# A nanobody against a Pseudoalteromonas DUF1579 protein

The target was a DUF1579 domain-containing protein from Pseudoalteromonas: MSAAELYPGAPAAASDYAFLIGNWQCRYEQLDPQGKTLFSAPCRWQAQYAFDHKMVVDDFSLLDAQGKVTYAGRTLRTFSLQDKRWHQVFLPVQMSATLNPFTGHRDKEGVHLKVEQRLPNGELQPARFRFNQISDNGFVWESSKQLEDGDKWYVDMRITAERGGE

The starting binder was a nanobody (VHH): QVQLVESGGGLVQPGGRLRLSCAASGFTGKILSMQWYRQSPGTERELVAAIVIEDGTTDYGDSVKGRFTISRDNAKTTVYLEMNSLKPEDTATYYCSARQGLDHYWGRGTQVTVSS

Backbone model:
């Protein structure tokens, strides 16, 4: 859907997550700094609009080899005209008293999100998330962390998704 | 609060041994995997050892294979790194990490120094 089809007066950016709407089968991977896969599992991702297309709500479930859900959570996403950024929070079902809202934008390379994760010692750990390789039937989501103080980043998680399932 | 606390680092002579512990607390769901990483100044953080918590499957970095052993306690909340035949090149800050779905946690690290 284009932004104009979502709601009256929608900014162009309101359709930035239109690609995500629907049902996805996926593969979740944990990676080390050298790109070695440490753990991999099937997953499911489902996204929909809420509140007259003004909010994106998406559910993520990680599965074991028997298809049992081992991890799940929901992301709530809204676009702010005040700062012209998307704001989201991920709410896991099974754990974590610490919630870390994250922000970002979409361009032709993908959706770029960032957060300062709060560590137990009170220090903030920068993280980046990206949706990239976006097509009608696929996308890749990646999480990246810094290796040291400075500009070097590595992908620590990757999800490869394709449309399908329920 | 979710926490990972490393302990057991210190100064040891070449050929020595050391045992690191990482205690996980505050997690309300399953931890999928835990890892030990290390980093020396001016180098990239590298995998030392990994364990899949539920079934105990392990993996090791090439430089430590046969010398280091990762294990977990019966409660599956603490992992250990047994380090044998230590070398000066094992000198690093050792970090524990835990992965729980889309959440990735790091400890603050513990220093291991191998020097005569």
């Amino acid at each position: 859907m284009s932004a104009a089809e979502l709601y009256p007066g929608a900014p162009a950016a309101a359709s930035d997550y239109a690609f995500l709407i629907g049902n996805w089968q996926c593969r979740y991977e944990q990676l080390d700094p050298q790109g070695k896969t440490l753990f991999s599992a099937p997953c499911r991702w489902q996204a929909q609009y809420a509140f007259d297309h003004k909010m994106v709500v998406d559910d993520f479930s990680l599965l074991d080899a028997q298809g049992k859900v081992t991890y799940a959570g929901r992301t709530l996403r809204t676009f702010s005209l005040q700062d012209k950024r998307w704001h989201q929070v991920f709410l896991p079902v099974q754990m974590s008293a610490t919630l870390n809202p994250f922000t970002g934008h979409r361009d032709k390379e993908g959706v770029h999100l960032k957060v300062e994760q709060r560590l137990p010692n009170g220090e903030l750990q920068p993280a980046r998330f990206r949706f990239n390789q976006i097509s009608d039937n696929g996308f890749v989501w990646e999480s990246s962390k810094q290796l040291e103080d400075g500009d070097k980043w590595y992908v620590d998680m990757r999800i490869t998704a394709e449309r399908g399932g329920e | 609060q979710v926490q990972l606390v490393e302990s057991g680092g210190g100064l040891v002579q070449p050929g020595g041994r050391l045992r690191l512990s990482c205690a996980a607390s505050g997690f309300t769901g399953k931890i999928l995997s835990m890892q030990w990483y290390r980093q020396s100044p001016g180098t990239e953080r590298e995998l030392v050892a990994a364990i899949v918590i539920e079934d105990g499957t392990t993996d090791y970095g090439d430089s430590v294979k046969g010398r280091f052993t990762i294990s977990r306690d019966n409660a599956k909340t603490t992992v250990y790194l047994e380090m044998n035949s230590l070398k000066p090149e094992d000198t690093a800050t050792y970090y524990c990490s835990a992965r729980q779905g889309l959440d990735h946690y790091w400890g603050r690290g513990t220093q291991v120094t191998v020097s005569s």

The site lay mostly on the target's strands. Its aromatic residues Y28, F60, Y71, F90 and W141 surrounded L102 of the binder's CDR3, while its L38 and F39 met CDR1 and CDR2. Charged target loop residues, including K36, E148 and K152, supplied polar contacts. Residues are numbered sequentially along each chain, not by an antibody scheme.

All structures and effects described here were computed from models of the interface, not measured. Each step was compared with the current lead, the best design up to that point, and its substitutions were carried forward only if it became the new lead.

## The CDR loops near target F39 and Y28

Step 1, L32R+A50G+G101D, was predicted to impair binding. In the starting binder, L32 of CDR1 rested against target F39, A50 of CDR2 grazed target L38, and the backbone of G101 in CDR3 formed a hydrogen bond with target Y28. The variant could not be placed reliably on the target. New charges beside aromatic surfaces may have been costly, but no single substitution could be blamed.

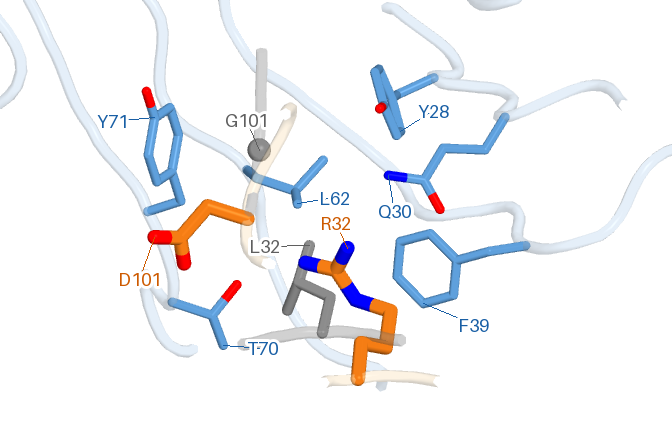
Binder G101D and L32R near target Y28, F39 and Y71, with old side chains in gray, new ones in orange and target residues in blue. Dashes in these pictures mark polar contacts in a single prediction; the discussion ignores those that don't recur across predictions.

Step 2, Y105W in CDR3, left predicted binding essentially unchanged. The tyrosine had only brushed target S96, whereas the larger tryptophan lay against target P120, and binder R45 gained a salt bridge to target E148. These additions brought no clear benefit.

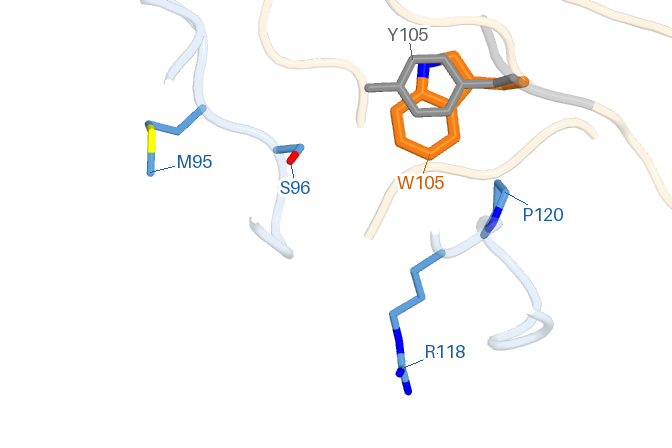
Binder Y105W beside target S96, R118 and P120.

In step 3, G29S+L32W+Y105W made no appreciable difference to predicted binding. In CDR1, S29 settled against target Q94, and W32 reached beyond target F39 to L62 and T70. Binder W105 only skimmed target P120. Elsewhere, binder R99 gained contact with target M157, while binder L102 lost target Y28. Covering more surface from position 32 was not enough in this combination.

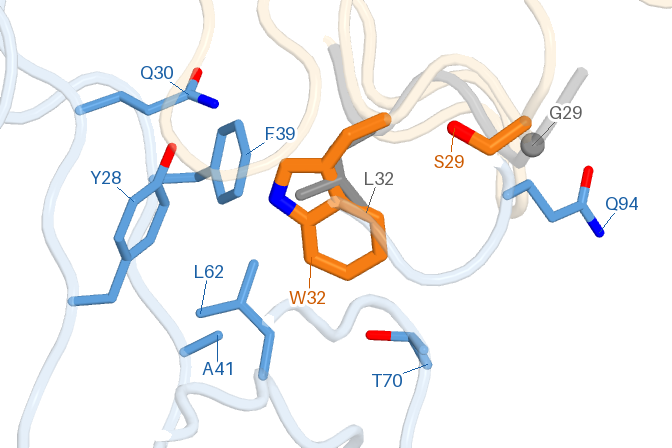
Binder L32W and G29S with target F39, L62, T70 and Q94.

Step 4, L32N, was predicted to improve binding greatly. Asparagine kept the leucine's contact with target F39 and added a hydrogen bond to target Q30. The backbone of binder H104 also gained a hydrogen bond to target Q125, although binder L102 drew away from target Y28. A small amide can pair with a polar neighbour as leucine cannot, which plausibly helped in this pose, though the adjustment of CDR3 may also have mattered. This variant became the current lead.

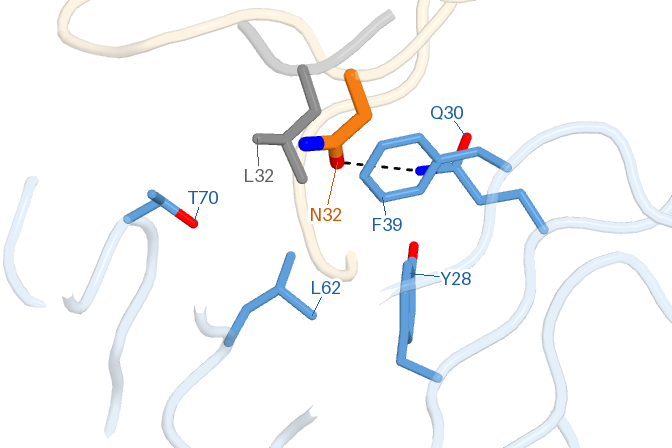
Binder L32N among target Y28, Q30, F39 and L62.

With G101R in step 5, predicted binding was sharply reduced. The glycine backbone had been hydrogen-bonded to target Y28, and the arginine variant gave no dependable model of the complex. Since the variant carrying aspartate here had also lacked one, the likely need was for glycine's small size or backbone freedom, rather than for either charge.

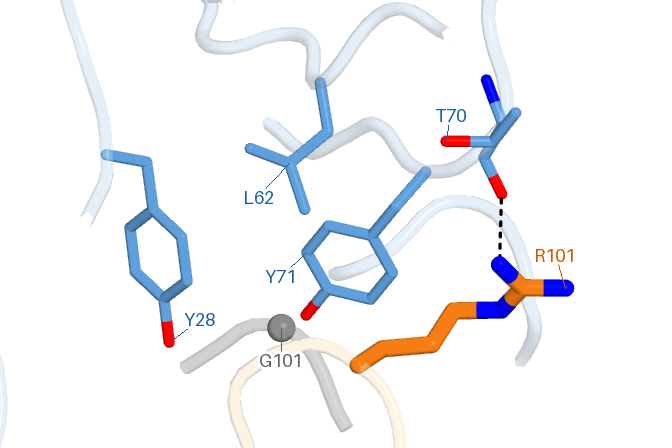
Binder G101R near target Y28, L62, T70 and Y71.

## The aromatic pocket and its rim

Step 6, L102F+H104N, was expected to give a stronger binder. F102 retained the leucine's contacts with target F60, Y71, F90 and W141, including the backbone hydrogen bond to Y71, and extended to target M157 and I159. N104 gave up the histidine's hydrogen bonds to target Q125 and D156. As the pose shifted, binder R99 traded its bonds to the target backbone at L31 and D156 for a salt bridge with D156, and binder N32 lost its bond to target Q30.

Better filling of the aromatic pocket was the likeliest source of the gain, although neither substitution was tested alone. Both passed into the current lead.

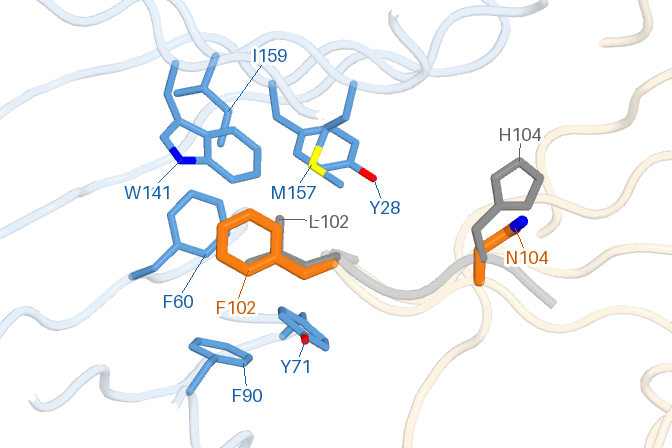
Binder L102F and H104N with target F60, Y71, F90, W141, M157 and I159.

Step 7, N32L+F102I, reduced predicted binding. L32 touched target F39 much as asparagine had. I102 kept target Y71, F90 and M157 but lost F60, W141, I159 and the backbone hydrogen bond to Y71, while binder K30 gained contact with target T70. The short, branched isoleucine appeared to fill the pocket poorly, though undoing L32N may have contributed.

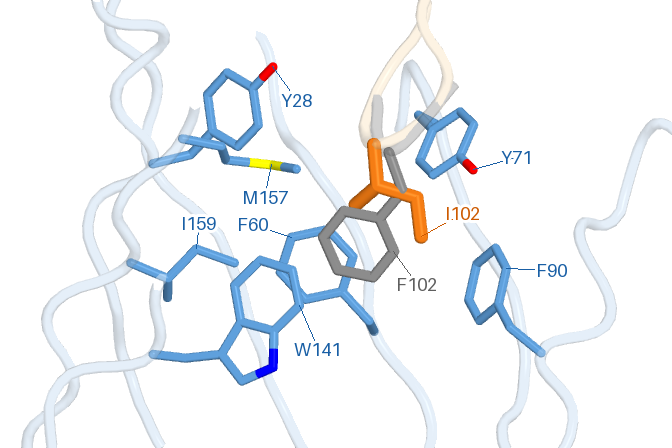
Binder F102I among target F60, Y71, F90, W141 and M157.

After N32M+A50V+Q100E in step 8, predicted binding was about the same. M32 spread across target Y28, F39 and L62, V50 stayed on target L38, and E100 in CDR3 lost the glutamine's contact with target Y71. The binder shifted, so that its F102 and D103 lost hydrogen bonds to target Y71, while its R99 and N104 formed others with target Y28 and Q30, respectively. Gains and losses may have cancelled.

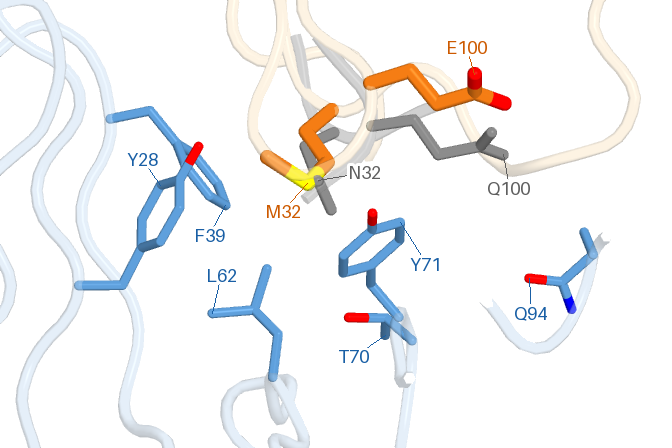
Binder N32M and Q100E near target Y28, F39, L62 and Y71.

Step 9, G29S, had no evident effect on predicted binding. Glycine had made glancing contact with target Q94, and serine merely skirted target T70 and Q94, consistent with a peripheral position in CDR1.

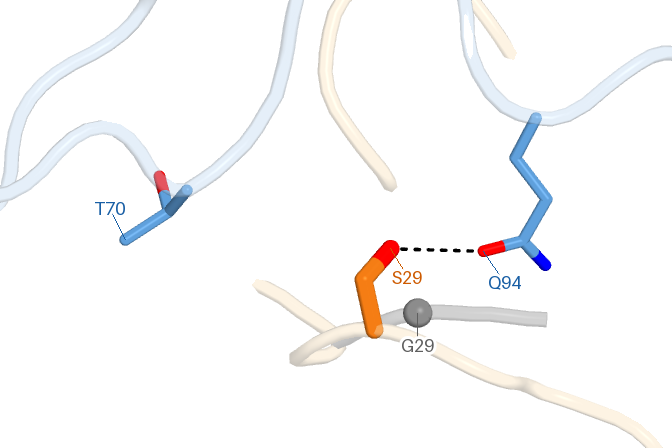
Binder G29S beside target T70 and Q94.

Step 10, N32Q+R99F+N104H, was predicted to improve binding. The longer Q32 reached target L62 as well as F39. In CDR3, F99 surrendered the arginine's salt bridge but lay across target Q30, D156 and M157, and the restored H104 again formed hydrogen bonds with target Q125 and D156. Binder V2, Y105 and W106 gained contacts with target P120, L119 and L147, respectively, while binder F102 lost target M157 and binder D103 lost its bond to target Y71.

One reading was that histidine satisfied target D156 while the phenyl ring covered the adjoining surface, but the credit belonged to the set. It became the current lead, with F102 retained.

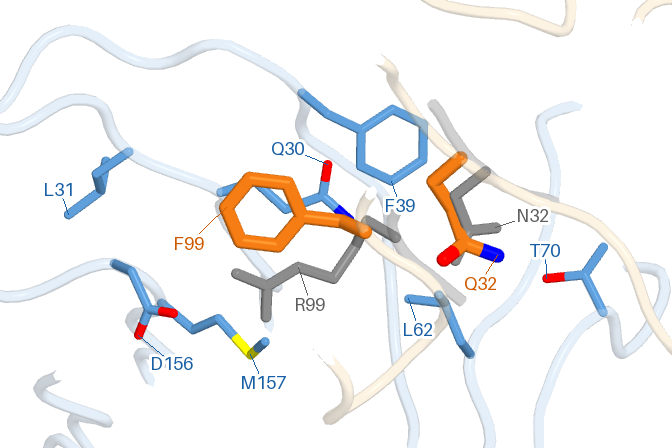
Binder R99F and N32Q with target Q30, F39, L62, D156 and M157.

In step 11, F102N was expected to make a weaker binder. Asparagine touched only target Y71, losing F60, F90, W141, I159 and the backbone hydrogen bond. Relief of a close approach between like charges, binder E54 and target D64, did not compensate. This single substitution gave the most direct evidence that the pocket favored a large nonpolar side chain over a small polar one.

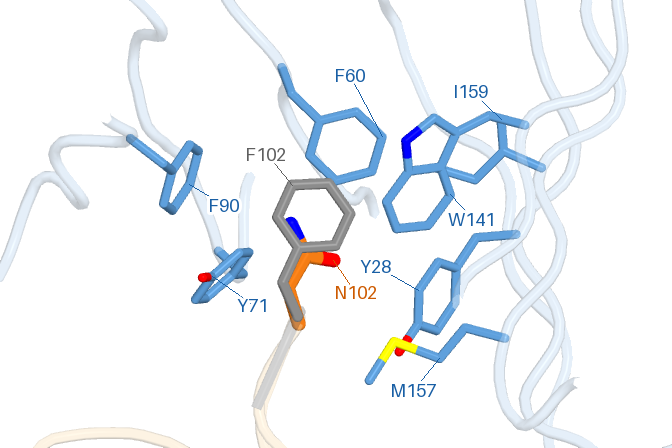
Binder F102N among target F60, Y71, F90, W141 and I159.

## The target loops at Q94 and K36

Step 12, T28A in CDR1, left predicted binding about where it was. The backbone hydrogen bond from binder T28 to target Q94 gave way to a faint contact, and binder E54 again moved away from target D64. Either the bond contributed little or the reduced repulsion offset its loss.

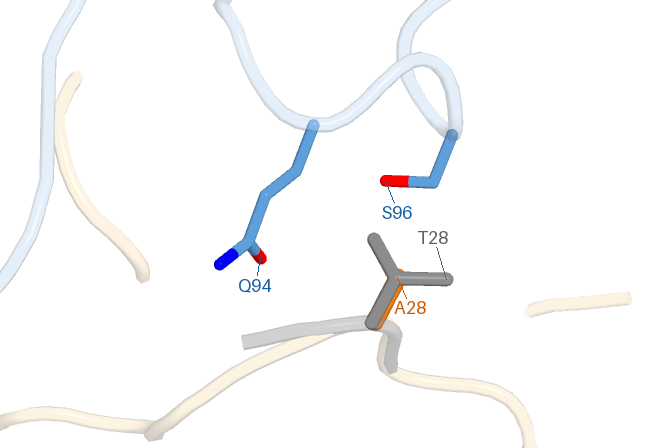
Binder T28A beside target Q94 and S96.

Step 13, D59P in CDR2, was predicted to impair binding. Aspartate had lain against target K36 and formed a salt bridge with it, whereas proline scarcely reached target K36 and L38. New hydrogen bonds, from binder Q39 to target D149 and from the backbone of binder Y60 to target K36, did not make up the difference. The lost charge pair was a likely cause, although proline also constrains the backbone.

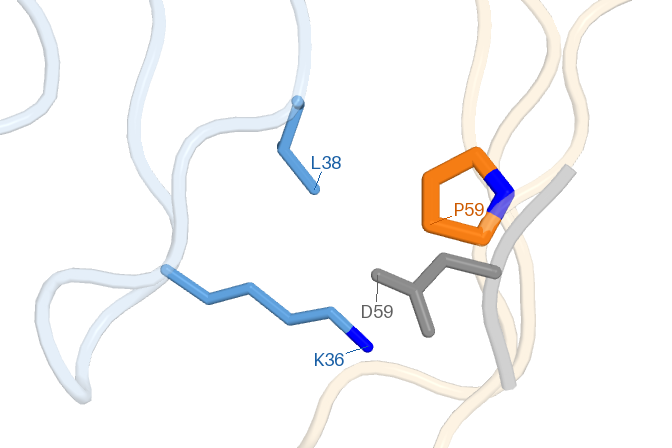
Binder D59P beside target K36 and L38.

## The strand surface from target L38 to D156

With Q35M+F102I in step 14, the design was expected to be a much weaker binder. M35 in CDR1 kept the glutamine's contact with target L38, but I102 held only target F90 and W141 and lost the backbone bond to target Y71. Binder H104 lost its bond to target Q125 and binder Y105 left target L119, though binder Q100 gained target Y71. As in step 7, isoleucine seemed to underfill the pocket, but a cost from Q35M could not be excluded.

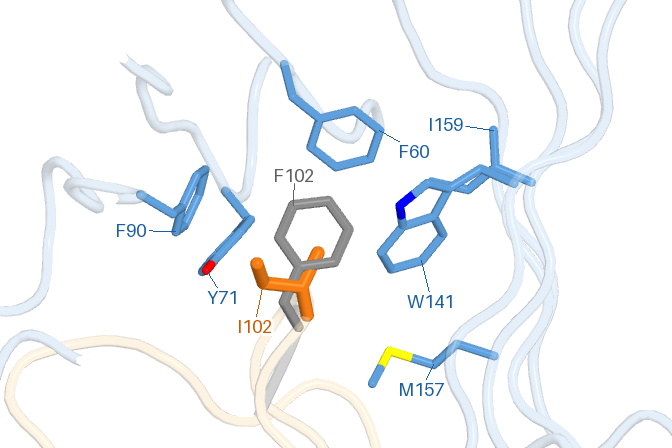
Binder F102I with target F60, Y71, F90, W141 and I159.

Step 15, F99L+D103R, reduced predicted binding. L99 stayed on target Q30 but lacked the ring's reach to target D156 and M157. Binder D103 had been only loosely associated with target Y71 and M157, and arginine passed near target T98, N100 and Q117 to P120 without engaging them firmly. Binder Y37 gained contact with target L147. Lost coverage at position 99 offered the simplest explanation, though the charge reversal was not tested separately.

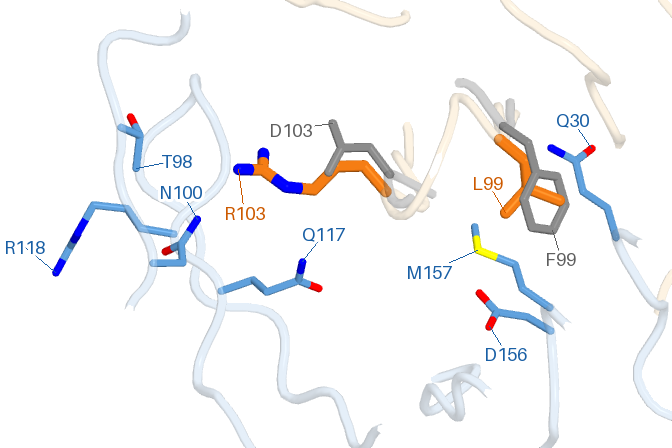
Binder F99L and D103R near target Q30, Q117, R118, D156 and M157.

Step 16, T28P+S33R in CDR1, was predicted to impair binding severely. P28 leaned on target Q94 without the former backbone hydrogen bond. R33 exchanged the serine's hydrogen bond to target Q30 for one to the backbone of target L38, and lay along L38 and F39. Binder Q35 and L47 lost their contacts with target L38 and D32, and binder H104 lost its bond to target Q125. The bulky arginine may have displaced its neighbours, and proline may have strained the loop.

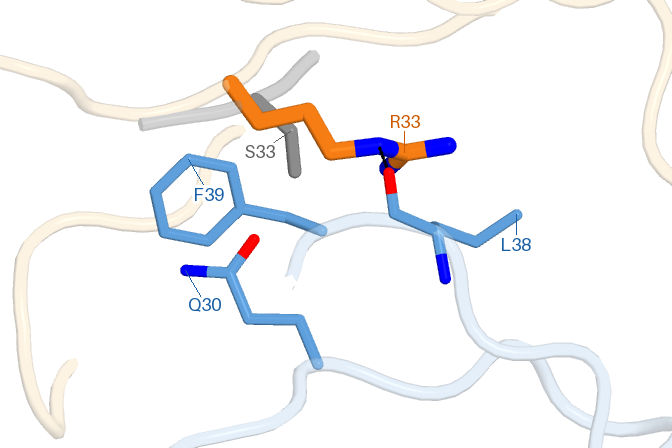
Binder S33R beside target Q30, L38 and F39.

In step 17, D59N+D103T+H104F was expected to yield a weaker binder. N59 still touched target K36 but, being neutral, could not form the salt bridge. T103 remained marginal, near target L119 and M157. F104 kept the backbone hydrogen bond to target Q125 but had no donor to replace the histidine's bond to target D156. Either polar loss could have accounted for the result.

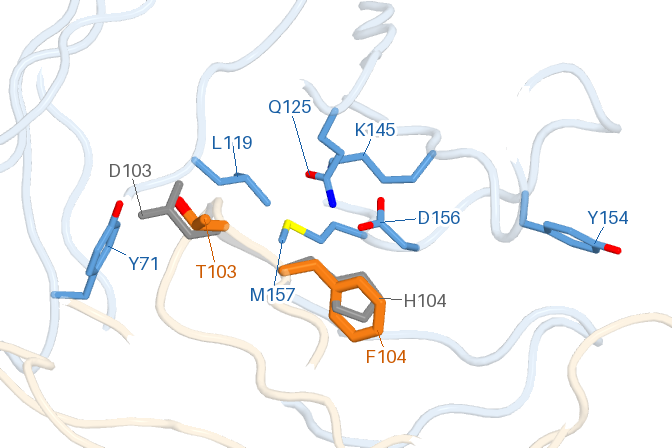
Binder H104F and D103T with target L119, Q125, D156 and M157.

## The interface as a whole

The best design was the lead from step 10, which differed from the start by L32Q+R99F+L102F. Its interface was modelled with confidence, and it was expected to be a much stronger binder than the starting nanobody.

Its sequence was: QVQLVESGGGLVQPGGRLRLSCAASGFTGKIQSMQWYRQSPGTERELVAAIVIEDGTTDYGDSVKGRFTISRDNAKTTVYLEMNSLKPEDTATYYCSAFQGFDHYWGRGTQVTVSS

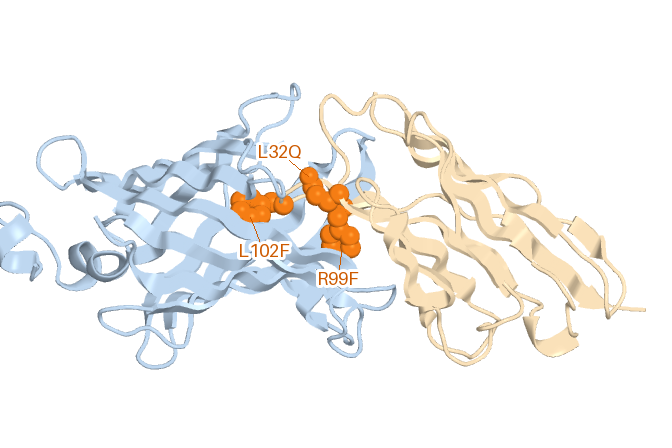
The final complex, with the target in pale blue, the binder in pale orange and the side chains that differ from the start as orange spheres.

The predictions favored an interface built around the binder's CDR3. Phenylalanine at position 102 filled the pocket of target F60, Y71, F90, W141 and I159, next to a glycine at 101 whose backbone bonded to target Y28. A phenyl ring at 99 covered target Q30, D156 and M157, and histidine at 104 offered D156 a hydrogen bond, although the evidence for these two came only from combined substitutions.

Outside CDR3, the models favored an acidic residue at binder position 59, opposite target K36, and probably a small hydrogen-bonding residue at 33, facing target Q30. An amide served well at binder position 32, beside target F39, but its own bond to Q30 did not persist, and methionine was tolerated in one combination.

Binder T28A, G29S and Y105W made little predicted difference. The predictions argued against a large or charged residue at 101, a small polar one at 102 and proline at 59. With less certainty, they also disfavored isoleucine at 102, leucine at 99, arginine at 33, and leaving target K36 or D156 without a complementary polar partner.